The starting design is a nanobody directed at a heavy metal transporter from Hyphomicrobiales, possibly a single domain of that protein. All three of its CDR loops meet a patch formed by target helices and their neighbouring loops. Every structure and outcome described here is a computed prediction, and none has been tested experimentally.

Target sequence: MKRKENPMTTTTFTVPDMTCAHCEKTIRGAVSDALPGADVTIDLAAHSVTIDGDAAKAEEAMREAGYSPERAG

Starting nanobody sequence: QVQLVESGGGMVQPGGSLRLSCAASGFTFSKVHMSWVRRAPGKGPEWVSTIFAYSDDTDYADSVKGRFTISRDNAKNTLYLQMNSLKPEDTALYYCAKFVGGARGLYSYWGQGTQVTVSS

Predicted complex (target, then binder):
Amino acid sequence: MKRKENPMTTTTFTVPDMTCAHCEKTIRGAVSDALPGADVTIDLAAHSVTIDGDAAKAEEAMREAGYSPERAG
Amino acid sequence: QVQLVESGGGMVQPGGSLRLSCAASGFTFSKVHMSWVRRAPGKGPEWVSTIFAYSDDTDYADSVKGRFTISRDNAKNTLYLQMNSLKPEDTALYYCAKFVGGARGLYSYWGQGTQVTVSS
């Protein structure tokens, strides 16, 4: 059996204004709304959000919620 | 264009209640945090309460905890503040505000506000 591995990519953002648990919940909700089924990993202490999926859509969702994501690097 | 229109202010005696409303337009209301901010006479702006998008978690300034309740109705694009057990110290011009990140000047837009006056 072969699981379908399609063109999902893993992208990490730094989100400096994600400073609390409420912020983390909001970002998780916004990305999940924009990218249903995508895996989202958040490290609040590092201010990072990692997603597998369309990075442009994830970034747009976070900006629409009022946050300031930057690609890590 | 973002528009925020506050209403529901008035004069009440100490211990009274008021419910403020904020009608929002020009953005996707359900996707952003919304806050109440107040400005007492001769003072700078003071954060009162926030309701967070998606989770609907709420947070309050210590001075209003247990007395004020923030809520919203996403179907009506309306933010509310229920204010109970009002004190003279709550006298202020109350604004609703849309969250904008980046942390500097945290409130990107607010309306003209609604006046709350608590006096015997």

Residues are numbered sequentially along each chain, with no antibody numbering scheme. In the binder's CDR1, T28 hydrogen bonds to target E64 and K31 forms a salt bridge with it, while V32 rests on target A65 and H33 meets target T26 and Y67. In CDR2, the binder's F52, A53, Y54, S55 and D57 spread along the target's helical stretch from H22 to D33. In CDR3, F99 lies against target G66 and Y67, and the backbones of G101 and G102 hydrogen bond to target loops.

The first design carries H33N in CDR1, and the predicted effect is positive. The histidine leans on target T26 and Y67 but hydrogen bonds only to Y67, whereas asparagine hydrogen bonds to both. Its compact amide can donate and accept hydrogen bonds, which may suit the space between these hydroxyl-bearing residues better than a ring does. This design becomes the incumbent, the best so far, on which further mutations are made and against which they are judged.

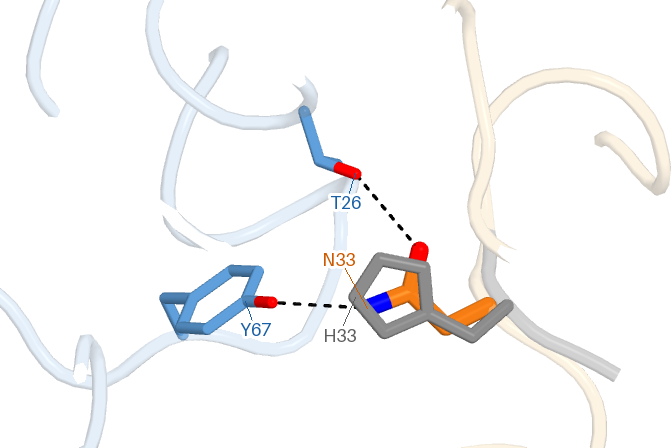
H33N beside target T26 and Y67, with the old side chain in gray, the new one in orange and target residues in blue. Each close-up shows one of several predicted models, with close polar atoms joined by dashes; the text goes by what most predictions agree on, which may be fewer bonds.

G101Y, in CDR3, has a strongly negative predicted effect. In the incumbent, the glycine makes a backbone-to-backbone hydrogen bond with target G66; with tyrosine, the nanobody cannot be placed reliably on the target. Such a bond needs the main chains to come close, and a bulky side chain probably obstructs that approach or changes the loop's shape.

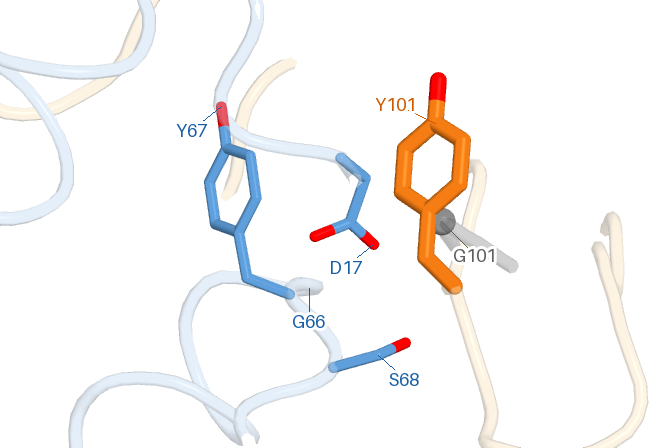
G101Y shown with target D17, G66, Y67 and S68.

Next door, G102A gives a negative predicted effect. The glycine's backbone hydrogen bond to target D17 gives way to a glancing contact. Binder F52 gains packing on target C23, and binder D59 on target H22, but these do not compensate. Even a methyl group restricts backbone angles, so the loop may need glycine's freedom here.

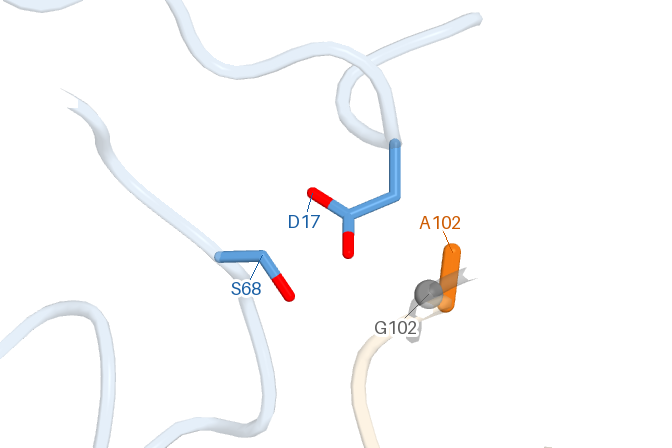
G102A shown with target D17 and S68.

For the CDR2 pair A53T/Y54L, the predicted effect is strongly negative. The backbone of binder A53 had hydrogen bonded to target T26, while binder Y54 lay across target T26, G29, A30 and D33. The new design has no dependable binding arrangement. Branched threonine may crowd the helix, or leucine may cover it less well than a flat ring, but the pair does not separate these possibilities.

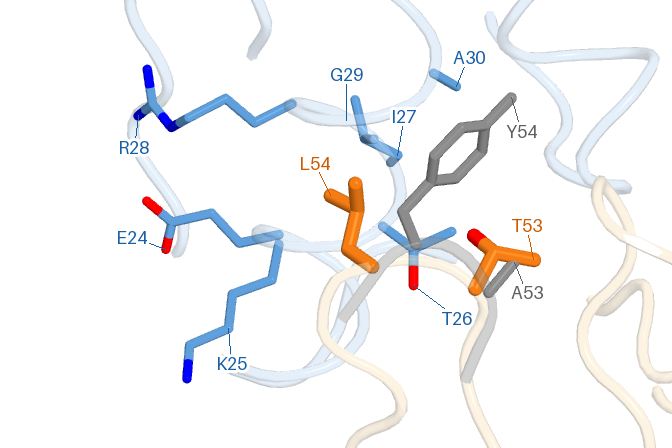
A53T/Y54L laid onto the earlier design's pose, beside target residues E24 through A30.

D57F, also in CDR2, comes out strongly negative in the prediction. Aspartate packs against target H22, hydrogen bonds to it and forms a salt bridge with target K25. Phenylalanine keeps only the packing. A new hydrogen bond from binder Y54 to target D33 does not rescue the design, which suggests that the aspartate's polar interactions matter more than extra hydrophobic surface.

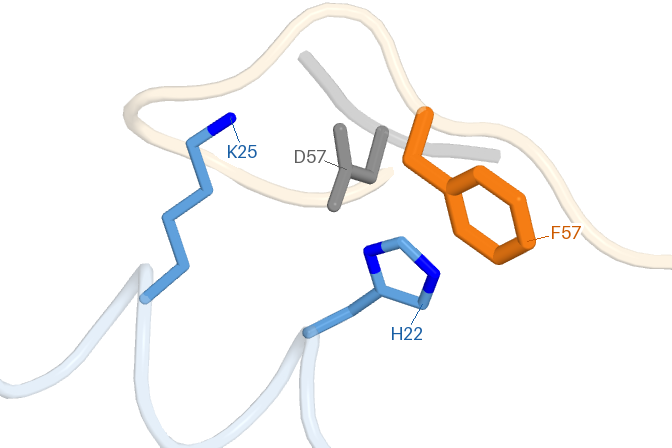
D57F beside target H22 and K25.

Y54K/F99N alters CDR2 and CDR3 together, with a large negative predicted effect. It removes the aromatic ring lying on the target helix around G29 and the one against target G66 and Y67, and no trustworthy complex emerges. Flexible lysine and small, polar asparagine would pack quite differently from those rings, although neither mutation can be blamed individually.

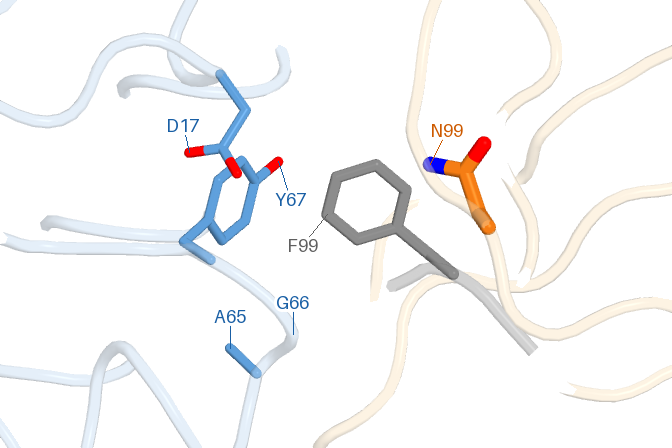
F99N laid onto the earlier design's pose, with target D17, A65, G66 and Y67.

With F52H in CDR2, the predicted effect is sharply negative. The incumbent's phenylalanine sits against target C20 and H22, and the histidine design has no well-defined placement. Histidine is still a ring, but it is smaller and more polar, so this spot appears to need more than aromatic shape alone.

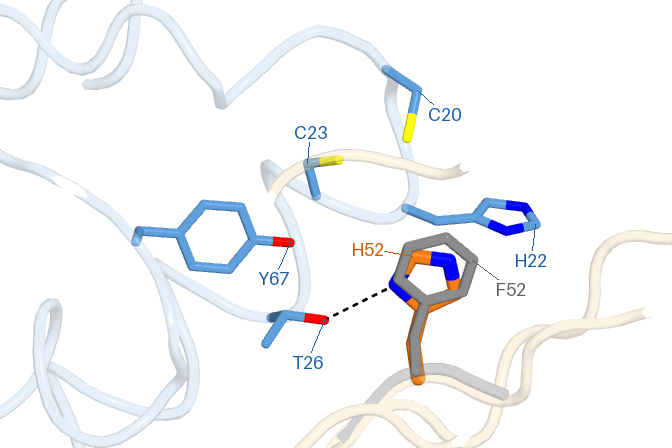
F52H among target C20, H22, C23, T26 and Y67.

N33E returns to CDR1, and its predicted effect is strongly negative. Asparagine hydrogen bonds to target T26 and Y67, while glutamate leaves the whole complex uncertain. Glutamate is longer, negatively charged and ordinarily unable to donate a side-chain hydrogen bond. Any of these could be unsuitable at a site that accepts asparagine and, less well, histidine.

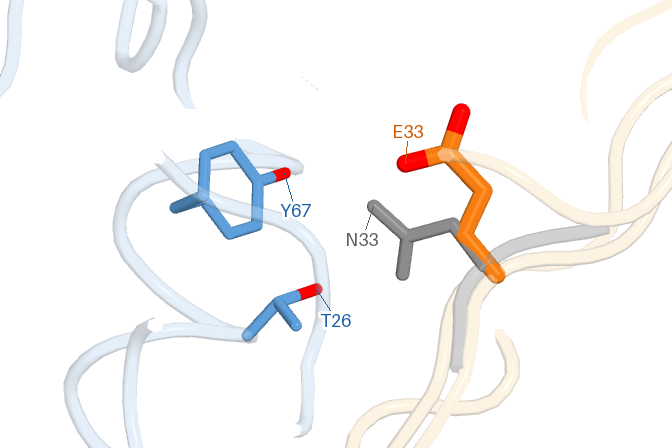
N33E beside target T26 and Y67.

The predicted effect of D57S is also strongly negative. Serine is neutral and shorter than aspartate, so it cannot keep the salt bridge to target K25 and may not reach target H22. There is no reliable structure in which to check this, but a small polar side chain seems insufficient here.

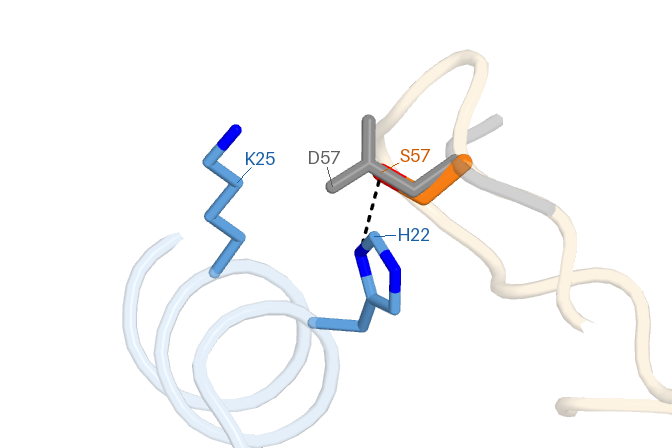
D57S beside target H22 and K25.

Y54I/D57N produces a large negative predicted effect, and the nanobody's position on the target becomes uncertain. Isoleucine replaces the broad ring over the target helix with a branched side chain. Asparagine keeps roughly the shape of aspartate but lacks the charge that pairs with target K25. The result fits a need for that charge, though the accompanying mutation prevents a clean test.

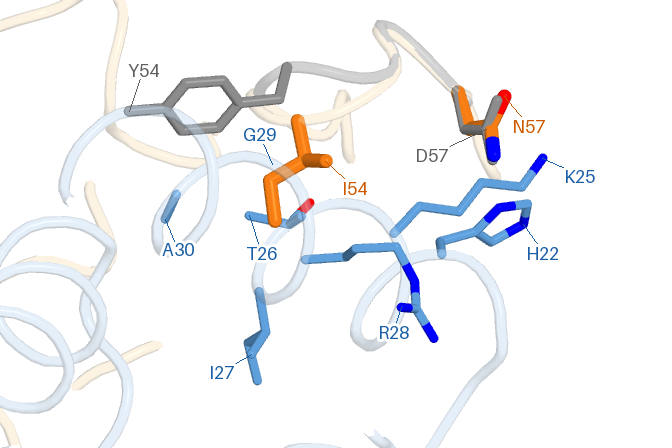
Y54I/D57N laid onto the earlier design's pose, with target H22 and K25 through A30.

F99A/G105T changes two CDR3 residues, and the predicted effect is strongly positive. Alanine gives up the phenylalanine's packing on target G66 and Y67, and binder position 105 has no lasting target contact as either glycine or threonine. Elsewhere, binder Y54 gains a hydrogen bond to target D33, while the bonds from binder N33 to target T26 and from binder G102 to target D17 disappear.

These contacts do not explain so large a gain. The mutations may help CDR3 adopt a more suitable shape, but that is conjecture, and neither can take the credit alone. Both join H33N in the new incumbent.

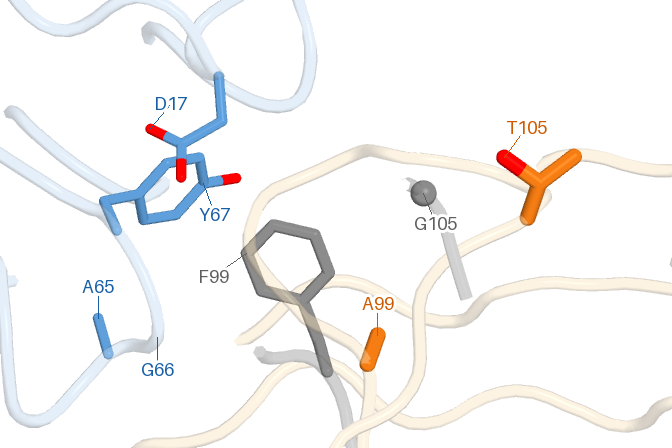
F99A/G105T shown with target D17, A65, G66 and Y67.

On this background, A53Y in CDR2 has a strongly negative predicted effect. Alanine sits close enough to the helix for its backbone to hydrogen bond to target T26, and the tyrosine design yields no convincing placement. There is probably too little room for a large ring where the main chain approaches so closely.

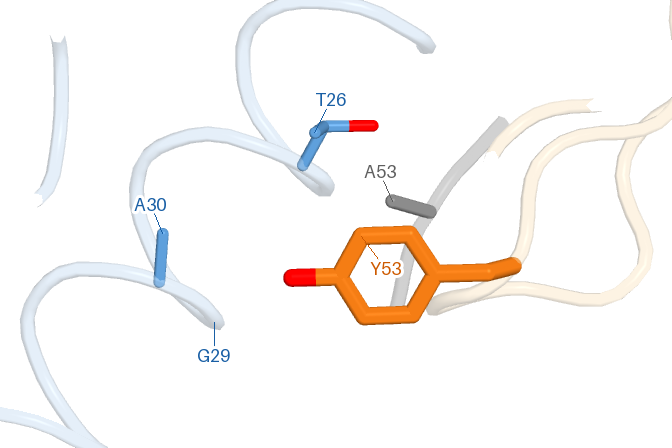
A53Y beside target T26, G29 and A30.

For S55E, two residues along, the predicted effect is strongly negative. Both serine and glutamate rest against target K25, but no salt bridge appears despite the opposite charges, and binder Y54 loses its hydrogen bond to target D33. The longer side chain, or its charge so near binder D57, may unsettle CDR2. Placing an acid beside a lysine does not guarantee a useful pair.

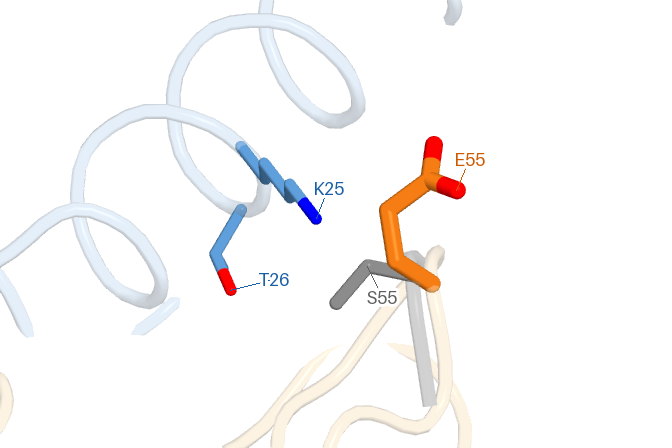
S55E beside target K25 and T26.

D59T, further along CDR2, brings a positive predicted effect. Aspartate only grazes target H22, whereas threonine packs against it. Its methyl-bearing side chain plausibly offers the histidine ring a better surface, and removing a negative charge near binder D57 may also help. The mutation is carried forward into the incumbent.

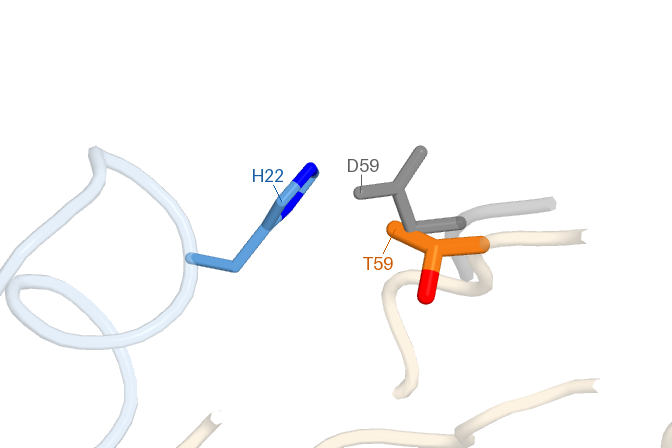
D59T beside target H22.

D57Y has a large negative predicted effect. Like phenylalanine, tyrosine keeps the packing on target H22 but loses the hydrogen bond to it and the salt bridge with target K25. Binder T59 also loses its packing on that histidine. There are gains, as binder N33 hydrogen bonds to target T26 and binder F52 and Y54 settle against target C20 and T26 respectively, but they appear to be worth much less than what aspartate provides.

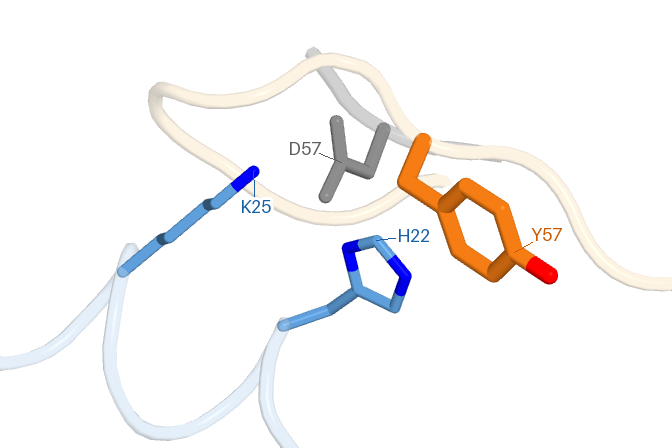
D57Y beside target H22 and K25.

With F52Y/Y54G, the predicted effect is strongly negative. In the incumbent, binder F52 touches target H22, and binder Y54 covers target G29, A30 and D33 while hydrogen bonding to D33. The altered nanobody cannot be positioned with confidence. Glycine removes that covering side chain entirely, and the added hydroxyl at position 52 may fit poorly; either or both could be responsible.

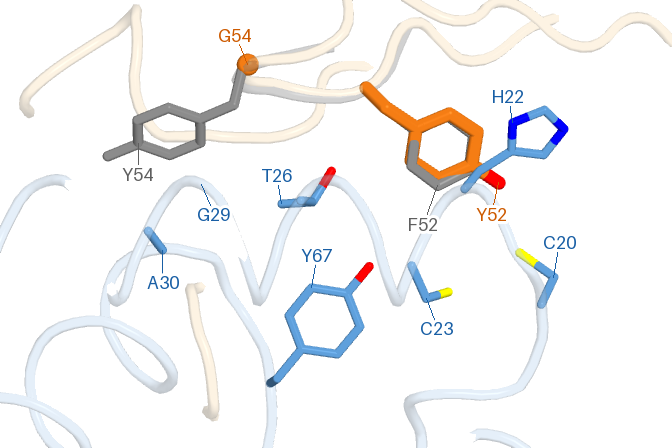
F52Y/Y54G laid onto the earlier design's pose, with target C20, H22, C23, T26, G29, A30 and Y67.

A53H/S55E is likewise strongly negative in the prediction. The incumbent's alanine bonds through its backbone to target T26 and its serine rests on target K25, but the new design gives no reliable interface to compare. S55E is already unfavorable alone, so the histidine's share is unknown, although crowding would be consistent with A53Y.

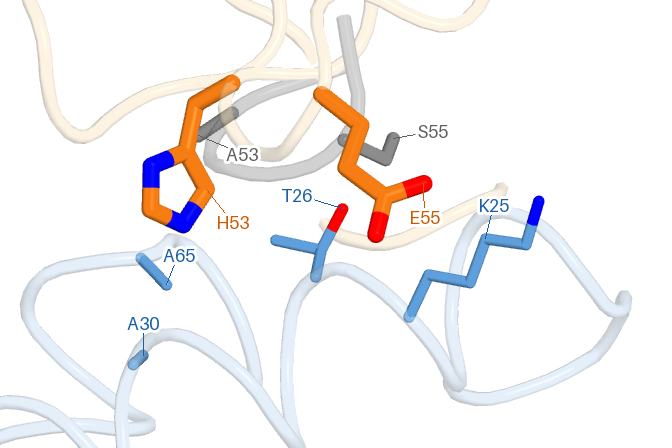
A53H/S55E shown with target K25, T26, A30 and A65.

The best design overall is H33N/D59T/F99A/G105T, whose combined predicted effect relative to the start is strongly positive and whose interface is modelled with confidence.

Final nanobody sequence: QVQLVESGGGMVQPGGSLRLSCAASGFTFSKVNMSWVRRAPGKGPEWVSTIFAYSDDTTYADSVKGRFTISRDNAKNTLYLQMNSLKPEDTALYYCAKAVGGARTLYSYWGQGTQVTVSS

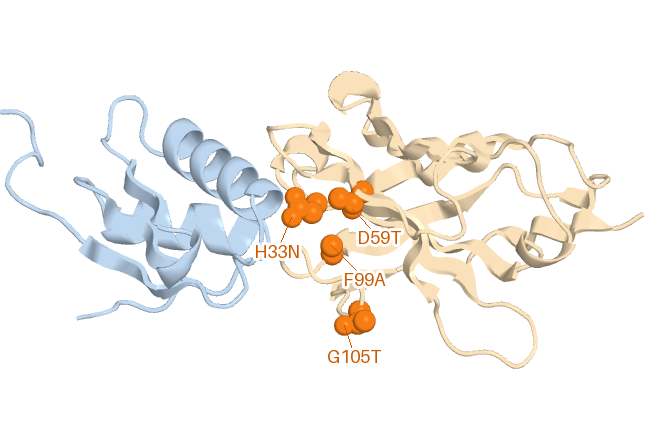
The whole final complex, with the target in pale blue, the binder in pale orange and the side chains that differ from the start as orange spheres.

Against this target, the predictions favor a binder whose CDR2 fits closely along the helix from target H22 to D33. The clearest preference is for aspartate at binder position 57, engaging both H22 and K25 of the target; phenylalanine, tyrosine and serine each fare far worse. Binder F52 and T59 complete the packing around that histidine, with phenylalanine favored over histidine at 52 and threonine over aspartate at 59. Binder positions 53 and 55 do best kept small, as alanine and serine. Tyrosine at 54 covers target G29 and A30 and bonds to target D33, though its replacements were only tested alongside other mutations.

Beyond CDR2, the favored design keeps binder K31 paired with target E64, a small neutral amide at binder position 33 bonded to target Y67, and glycines at binder positions 101 and 102, the first bonding to the backbone of target G66. Alanine at 99 and threonine at 105 of the binder are favored as a pair, despite making no steady contact with the target. The predictions argue against adding bulk where the binder's backbone approaches the target, placing glutamate at 33 or 55, and trading the charged, hydrogen-bonding side chain at 57 for packing alone.